The target is the ribosomal processing cysteine protease Prp from Lachnospiraceae.

Target sequence: MIRVTVLKDQNLYREFSCIGHAGFDEYGQDIVCAAVSMLVINTINSISSFTKDAISVSSNEEEGRIVCQLPESYSDGCKLLIDSMLLGIREVSEQYGPEFITLTIKEV

Starting minibinder sequence: MRLRFARSPFERELLEARDRMLDPVLEKLRENGDFDDFMESPEGIELIEEFQRSVQEEIERVVEERRRRRQ

Modelled complex:
Amino acid sequence: MIRVTVLKDQNLYREFSCIGHAGFDEYGQDIVCAAVSMLVINTINSISSFTKDAISVSSNEEEGRIVCQLPESYSDGCKLLIDSMLLGIREVSEQYGPEFITLTIKEV
Amino acid sequence: MRLRFARSPFERELLEARDRMLDPVLEKLRENGDFDDFMESPEGIELIEEFQRSVQEEIERVVEERRRRRQ
């Protein structure tokens, strides 16, 4: 299973994280987890490539953990990319079932 | 900097596909000559939205194909 968590302060994204393993699974959970991880990685790499926003990224391959922290303010482009990521994650969750993916949005 | 988190053949395949789709985008950006205005132009925004759509569609295609093969 993969867990995506988004921390918001009112309408501002503060952090998003992705934690999950990609071990072999007969039901394809490893494949779905890889897809969600790629949506997150694509977003982080796109913010870095297409915007000037200073994000802070940490990862732990052993845990399958990726954490991205946003600056105090960020561009409309950064917001667009994160919103696109969340839409993509929701679509994967709807297609393959919530037992494979959890998406939690927390107010901080 | 590029986050390289490929612990499985599926993750590596998706990363490589994304990188291939990125090359034409970077070519178009170089033709414009000004990365600072990239997300402020309608043309730049459209290009990035199309890139995001293409990446998401390829992810969906690979997932569907690989899950079918496993069953």

The structures are computed, not measured, as is every verdict on whether a change strengthens, weakens or preserves binding.

The first variant makes the change L22D in the binder's first helix, where Leu22 rests against the target's Phe50. It is predicted to bind worse, so the starting sequence remains the working design. Asp22 keeps no stable contact, probably because a short, charged side chain is a poor partner for an aromatic ring.

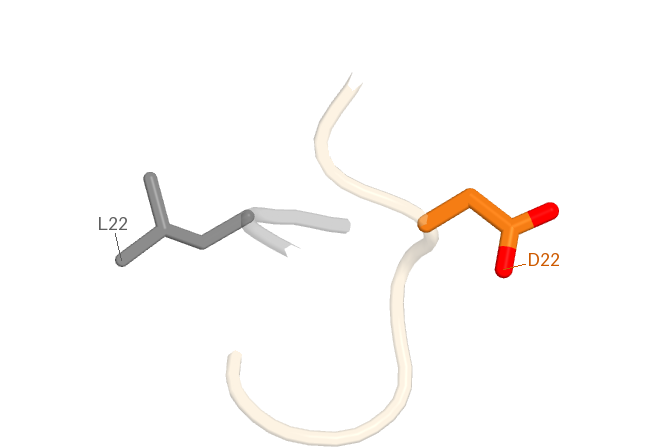
L22D, with the old binder overlaid on the new pose and no target residue near enough to draw; close-ups show old side chains in gray, new ones in orange and target residues in blue. The close-ups each come from a single predicted structure, whose polar contacts are dashed; the description keeps to bonds found in a majority of the models.

Q56H and R70A both alter the third helix. Gln56 grazes the target's Leu39 and Gly88, while Arg70 lies against its Phe24, Glu26 and Ile31, hydrogen-bonds to the Asp25 backbone and forms a salt bridge with Asp30. Predicted affinity holds steady, and the pair is not kept. His56 meets Leu39, and Ala70 touches only Tyr27. Either Arg70's elaborate network is worth little or the histidine compensates.

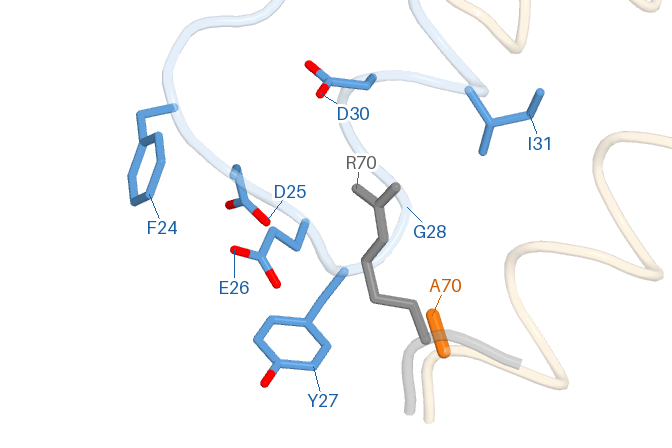
R70A beside target residues Phe24 to Gly28, Asp30 and Ile31.

I45L changes a third-helix residue that has no lasting contact with the target. The calculation favors it, and it enters the working design. Leu45 reaches the target's Asp76, and the binder's Ile48 now meets target residues Leu80 and Leu81. Leucine's different branching and greater liking for helices may seat this stretch better.

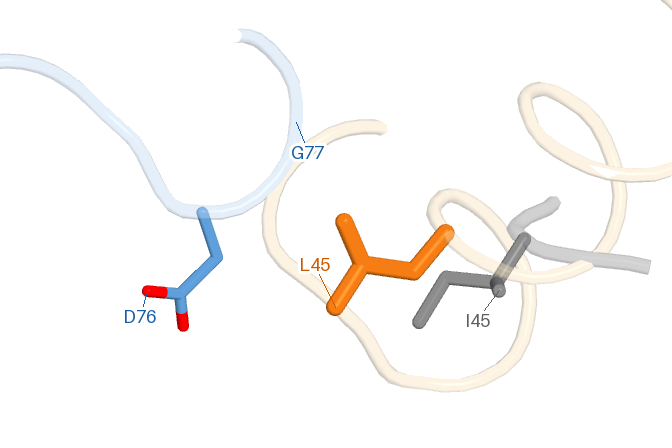
I45L near the target's Asp76 and Gly77.

M1Q and F5M fall in the binder's N-terminal loop. Met1 touches the target's Val57, and Phe5 lies among its Ile41, Asn60, Glu61, Gly64 and Ile66. The pair is predicted to be harmless but is not adopted. Gln1 makes a backbone hydrogen bond with the target's Ser48, and Met5 retains Glu61 and Ile66, suggesting that a flexible hydrophobic chain can stand in for the ring.

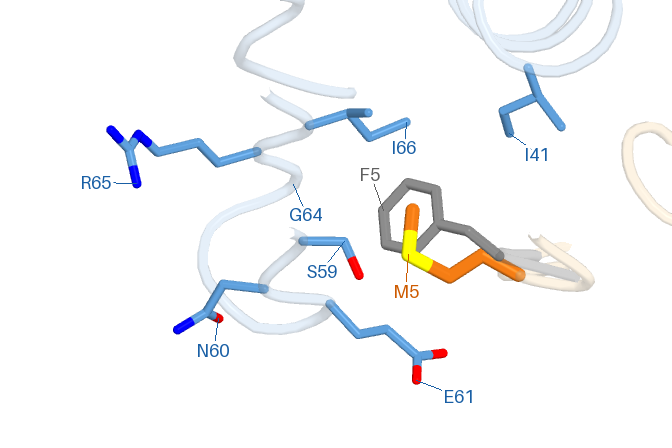
F5M among the target's Ile41, Ser59 to Glu61 and Gly64 to Ile66.

The next variant combines G33P, in a binder loop that makes no stable target contact, with I48L, where Ile48 touches the target's Phe50, Leu80 and Leu81. Predicted affinity increases, and both changes are carried forward. Leu48 keeps Phe50 and Leu81 and trades Leu80 for Gly77, while Pro33 stays off the interface. A better hydrophobic fit or a stiffer loop could be responsible.

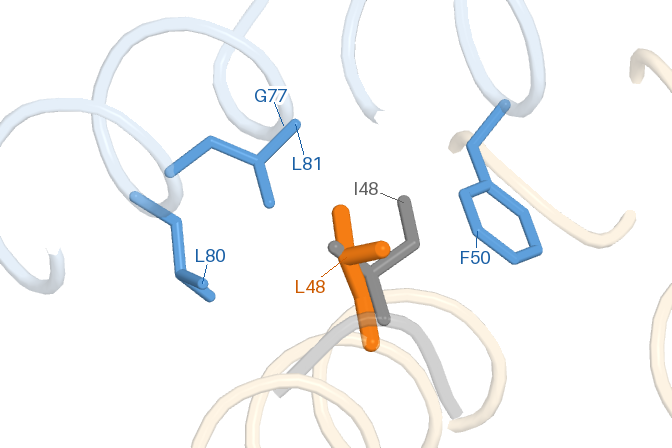
I48L with the target's Phe50, Gly77, Leu80 and Leu81.

F5M returns with V63L. Phe5 occupies its site by the target's Ile41 and Ile66, and Val63, in the third helix, touches the target's Ile31. This combination is expected to hurt and is dropped. Met5 loses Ile41 and Gly64, while Leu63 adds Val32, Ala35, Val92 and Tyr96. The earlier tolerance of F5M casts suspicion on a crowded Leu63, though the new contacts alone do not explain the loss.

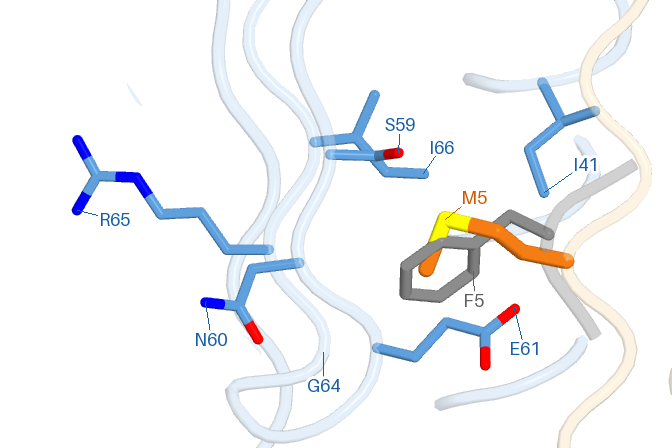
F5M with surrounding target residues, including Ile41, Ser59, Glu61 and Ile66.

F5H alone replaces the ring lying on the target's Ile41, Ser59, Glu61, Gly64 and Ile66. The calculation disfavors it, and Phe5 stays. His5 holds on to Glu61 only, leaving both isoleucines. The site appears to want hydrophobic bulk more than a ring as such.

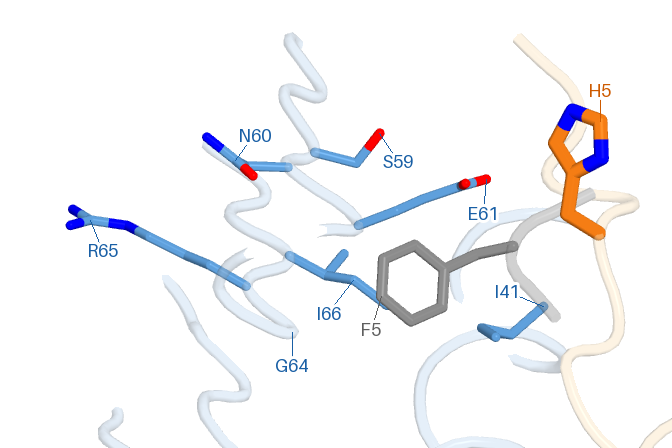
F5H near the target's Ile41, Glu61, Gly64 and Ile66.

L3A and R70I act at opposite ends of the binder. Leu3 touches the target's Ile66 and makes a backbone hydrogen bond with its Asn45, while Arg70 engages the target loop around Asp25 and Asp30. The variant is predicted to bind far worse and is discarded. The model finds no reliable bound arrangement, so there are no contacts to interpret. Since Arg70 was replaced earlier without evident cost, losing Leu3 is the likelier cause, but isoleucine at 70 could also contribute.

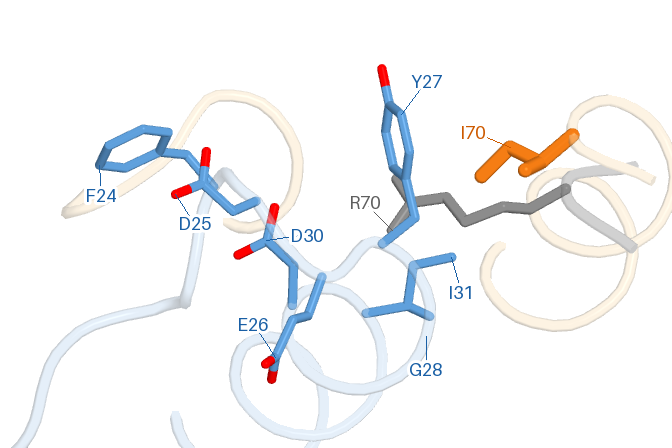
R70I with target residues including Phe24, Asp25, Asp30 and Ile31.

R18T shortens a first-helix arginine that hydrogen-bonds to the target's Asn42 and Ser46 and leans on its Asn45. The change is expected to help and joins the working design. Thr18 settles against the target's Met38, and the binder's Leu3 gains target residues Ile44 and Val57. Perhaps burying the long, charged side chain here cost more than its hydrogen bonds returned.

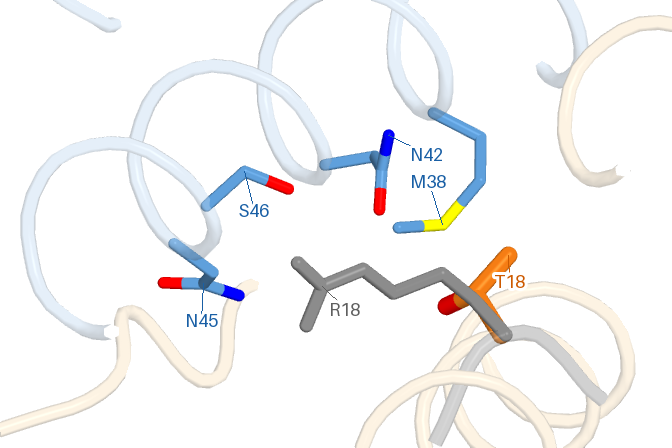
R18T beside the target's Met38, Asn42, Asn45 and Ser46.

L26R comes with the reversion L45I. Leu26, in the first helix, covers the target's Ser49 and Phe50, and Leu45 touches its Asp76 and Leu80. Predicted affinity decreases sharply, so both leucines remain. Arg26 loses Phe50, and Ile45 loses Leu80. The reversion undoes an earlier gain, and putting a charge at the edge of this hydrophobic patch may add to the damage.

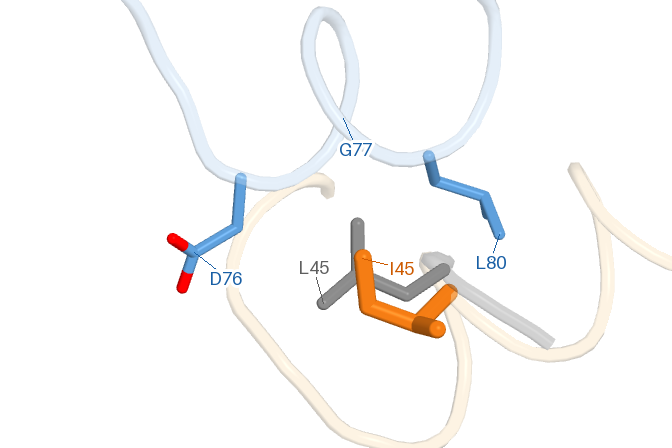
L45I near the target's Asp76, Gly77 and Leu80.

F5M is now tested alone, with Phe5 spanning the target's Ile41, Ser59 to Glu61, Gly64 and Ile66. Predicted binding is essentially unchanged, and the working design keeps phenylalanine. Met5 retains Glu61, Gly64 and Ile66. Histidine lost Ile66, so hydrophobic contact there may be the part that matters.

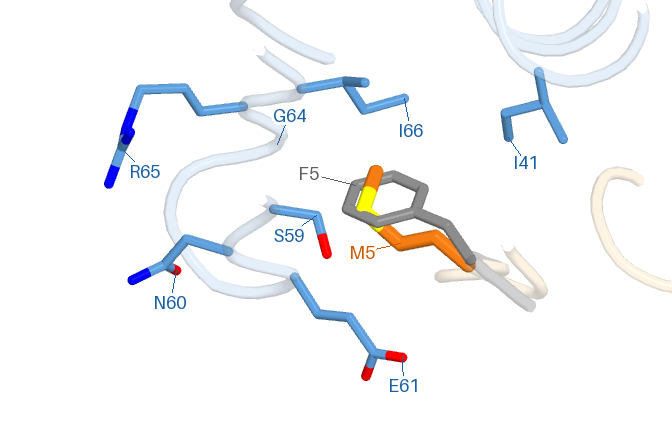
F5M with the target's Glu61, Gly64, Ile66 and their neighbors.

R7L and F10Y sit where the N-terminal loop meets the first helix. Arg7 hydrogen-bonds to the target's Gly20 backbone, His21 and Ser37, and Phe10 rests on its Ile31 and Ala34. The pair is predicted to be very harmful and is set aside. Leu7 merely brushes Ile41, and Tyr10 shifts from Ala34 toward Gln29 and Asp30. Leucine cannot replace arginine's polar links, a plausible cause, although the tyrosine may share the blame.

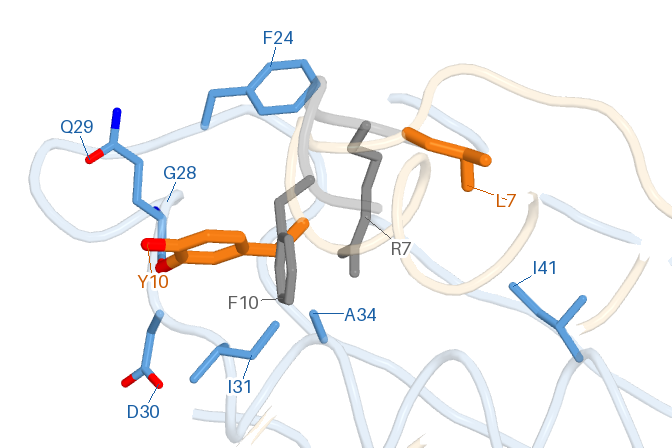
R7L and F10Y with target residues including Gln29, Asp30, Ile31, Ala34 and Ile41.

L22R is paired with E60F. Leu22 touches the target's Phe50, while Glu60, in the third helix, has no consistent partner. This variant is predicted to bind better and becomes the working design. Arg22 keeps Phe50, as aspartate did not, and hydrogen-bonds to Asn42 and Ser46, the former partners of the binder's Arg18. Phe60 covers a nonpolar patch formed by the target's Leu39, Gly88 and Val92. Both suit their surroundings, and their contributions cannot be separated.

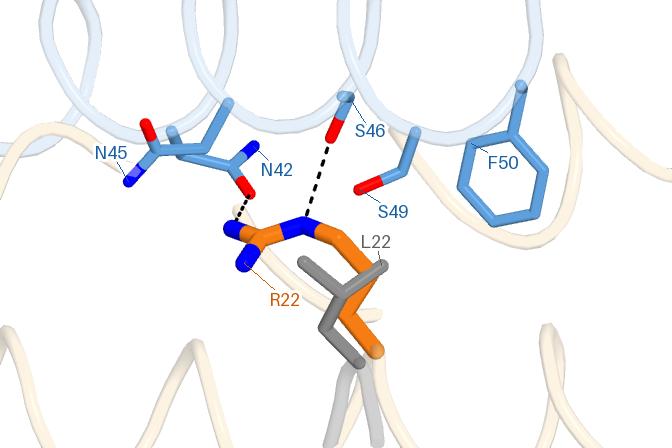
L22R with the target's Asn42, Asn45, Ser46, Ser49 and Phe50.

F10L and R70A replace the ring on the target's Ile31 and Ala34 and the arginine paired with its Asp30. The calculation is indifferent, and neither is retained. Leu10 preserves both contacts, whereas Ala70 has no stable partner. Arg70 again looks dispensable, perhaps because a salt bridge near a helix end competes with water.

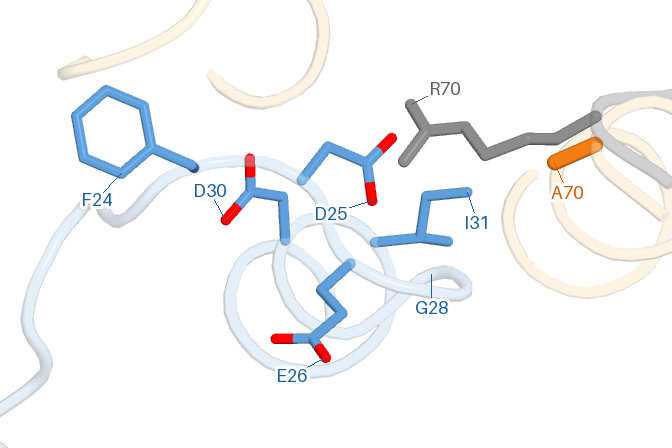
R70A beside target residues including Phe24, Asp25, Asp30 and Ile31.

Another variant joins F5M, at the site by the target's Ile41 and Ile66, with E57A, at a third-helix position without steady target contact. It is expected neither to help nor to hurt, and the working design stands. Met5 again holds Glu61, Gly64 and Ile66, and Ala57 finds no partner, consistent with a position that matters little.

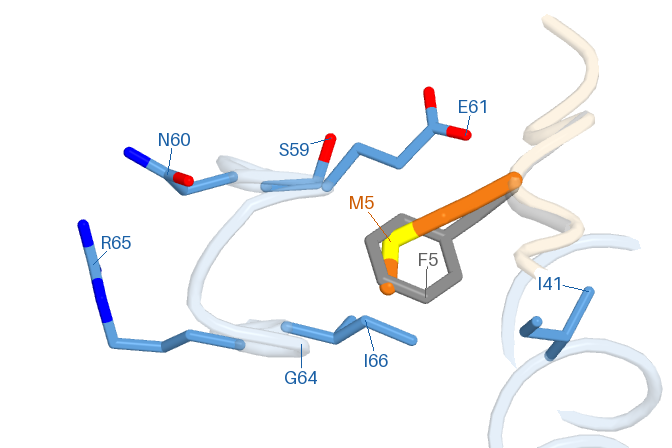
F5M among target residues including Ile41, Glu61, Gly64 and Ile66.

F5V shrinks the same Phe5, while L15K alters a first-helix leucine lying on the target's Met38. Predicted affinity decreases, and both are rejected. Val5 has no lasting contact and the binder's Leu3 loses its backbone hydrogen bond to the target's Asn45, though Lys15 still touches Met38. Valine may be too short to anchor the loop, but the added charge could matter too.

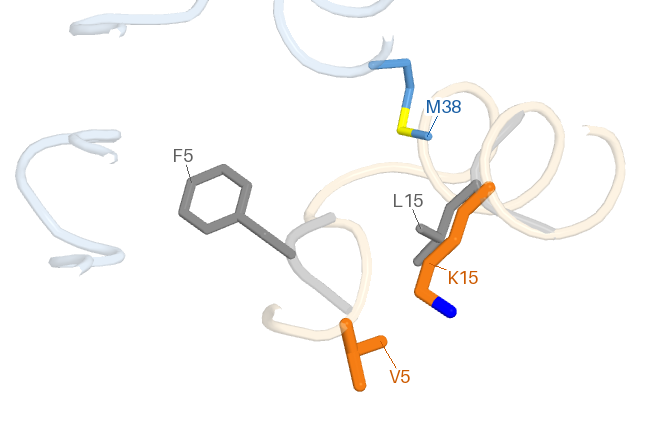
F5V and L15K with the target's Met38, the old binder overlaid on the new pose.

R67G removes a third-helix side chain that lies across the target's Ile31 and Tyr96. The change is predicted to be harmful, so Arg67 stays. Gly67 hardly reaches Ile31, and the binder's Glu64 loses its hydrogen bond to Tyr96. Lost packing and glycine's tendency to loosen helices are both likely factors.

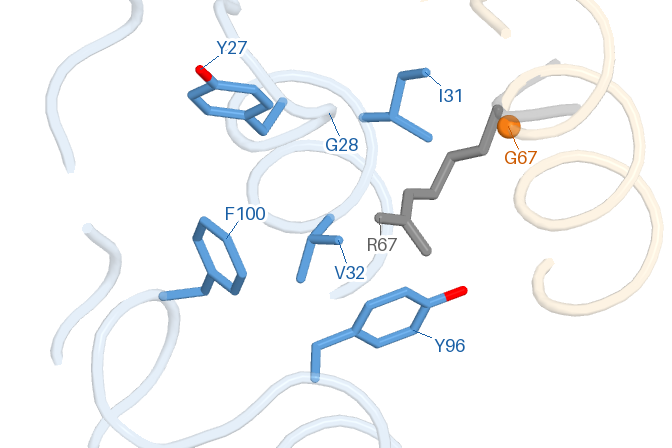
R67G near target residues including Tyr27, Ile31, Val32 and Tyr96.

M1P and L3F change the N-terminal loop, where Met1 touches the target's Val57 and Leu3 meets its Ile41, Ile44 and Ile66. Predicted affinity stays about level, and the pair is not taken up. Pro1 only skims the target's Ser48, while Phe3 adds Val57 and Ser59 and keeps the backbone hydrogen bond to Asn45. Position 3 seems to have room for a larger hydrophobic residue.

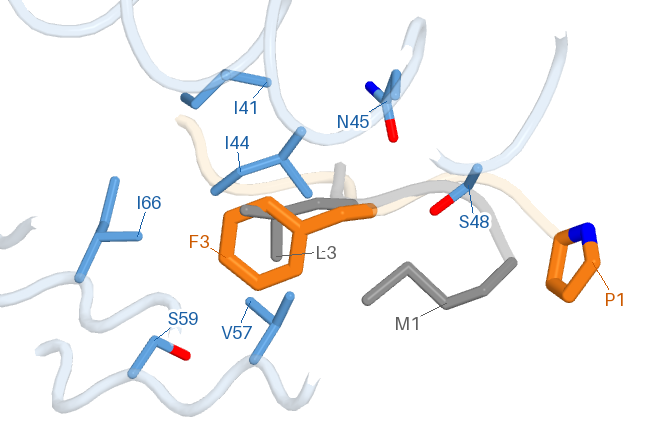
L3F and M1P with target residues including Ile41, Ile44, Asn45, Ser48, Val57 and Ile66.

The best design carries R18T, L22R, G33P, I45L, I48L and E60F, and is predicted to bind far better than the start, with a confidently modelled interface.

Final sequence: MRLRFARSPFERELLEATDRMRDPVLEKLRENPDFDDFMESPEGLELLEEFQRSVQEEIFRVVEERRRRRQ

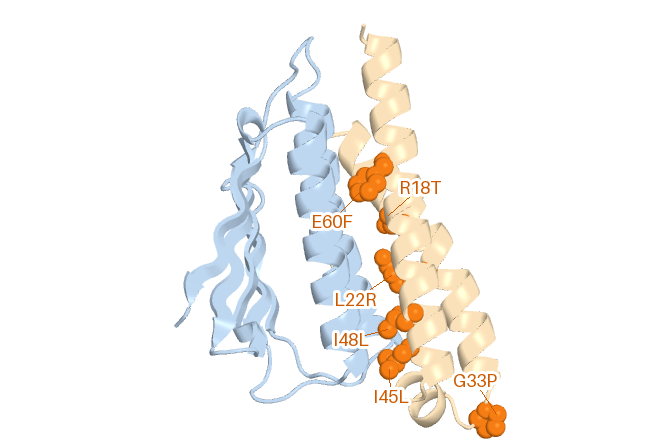
The final complex, with the target pale blue, the binder pale orange and side chains that differ from the start as orange spheres.

The predictions favor a binder that covers several hydrophobic patches on Prp. Near the target's Ile41 and Ile66, they favor leucine or phenylalanine at binder position 3 and phenylalanine or methionine at 5. Around the target's Phe50, Leu80 and Leu81, the preferred design has leucines at 26, 45 and 48. Threonine outperforms arginine at 18, beside the target's Met38, and Arg67 is worth keeping against its Ile31 and Tyr96.

With less certainty, since they were tested in pairs, the predictions favor Arg7 by the target's Gly20 and His21, Arg22 reaching its Asn42 and Ser46, and Phe60 over its Leu39 and Val92. Binder positions 1 and 57 appear permissive, and 70 accepts alanine.

The calculations argue against aspartate at 22, histidine at 5 and glycine at 67, and cast doubt on small residues at 3 or 5, arginine at 26 and leucine at 63. Extra contacts or hydrogen bonds do not by themselves signal higher predicted affinity.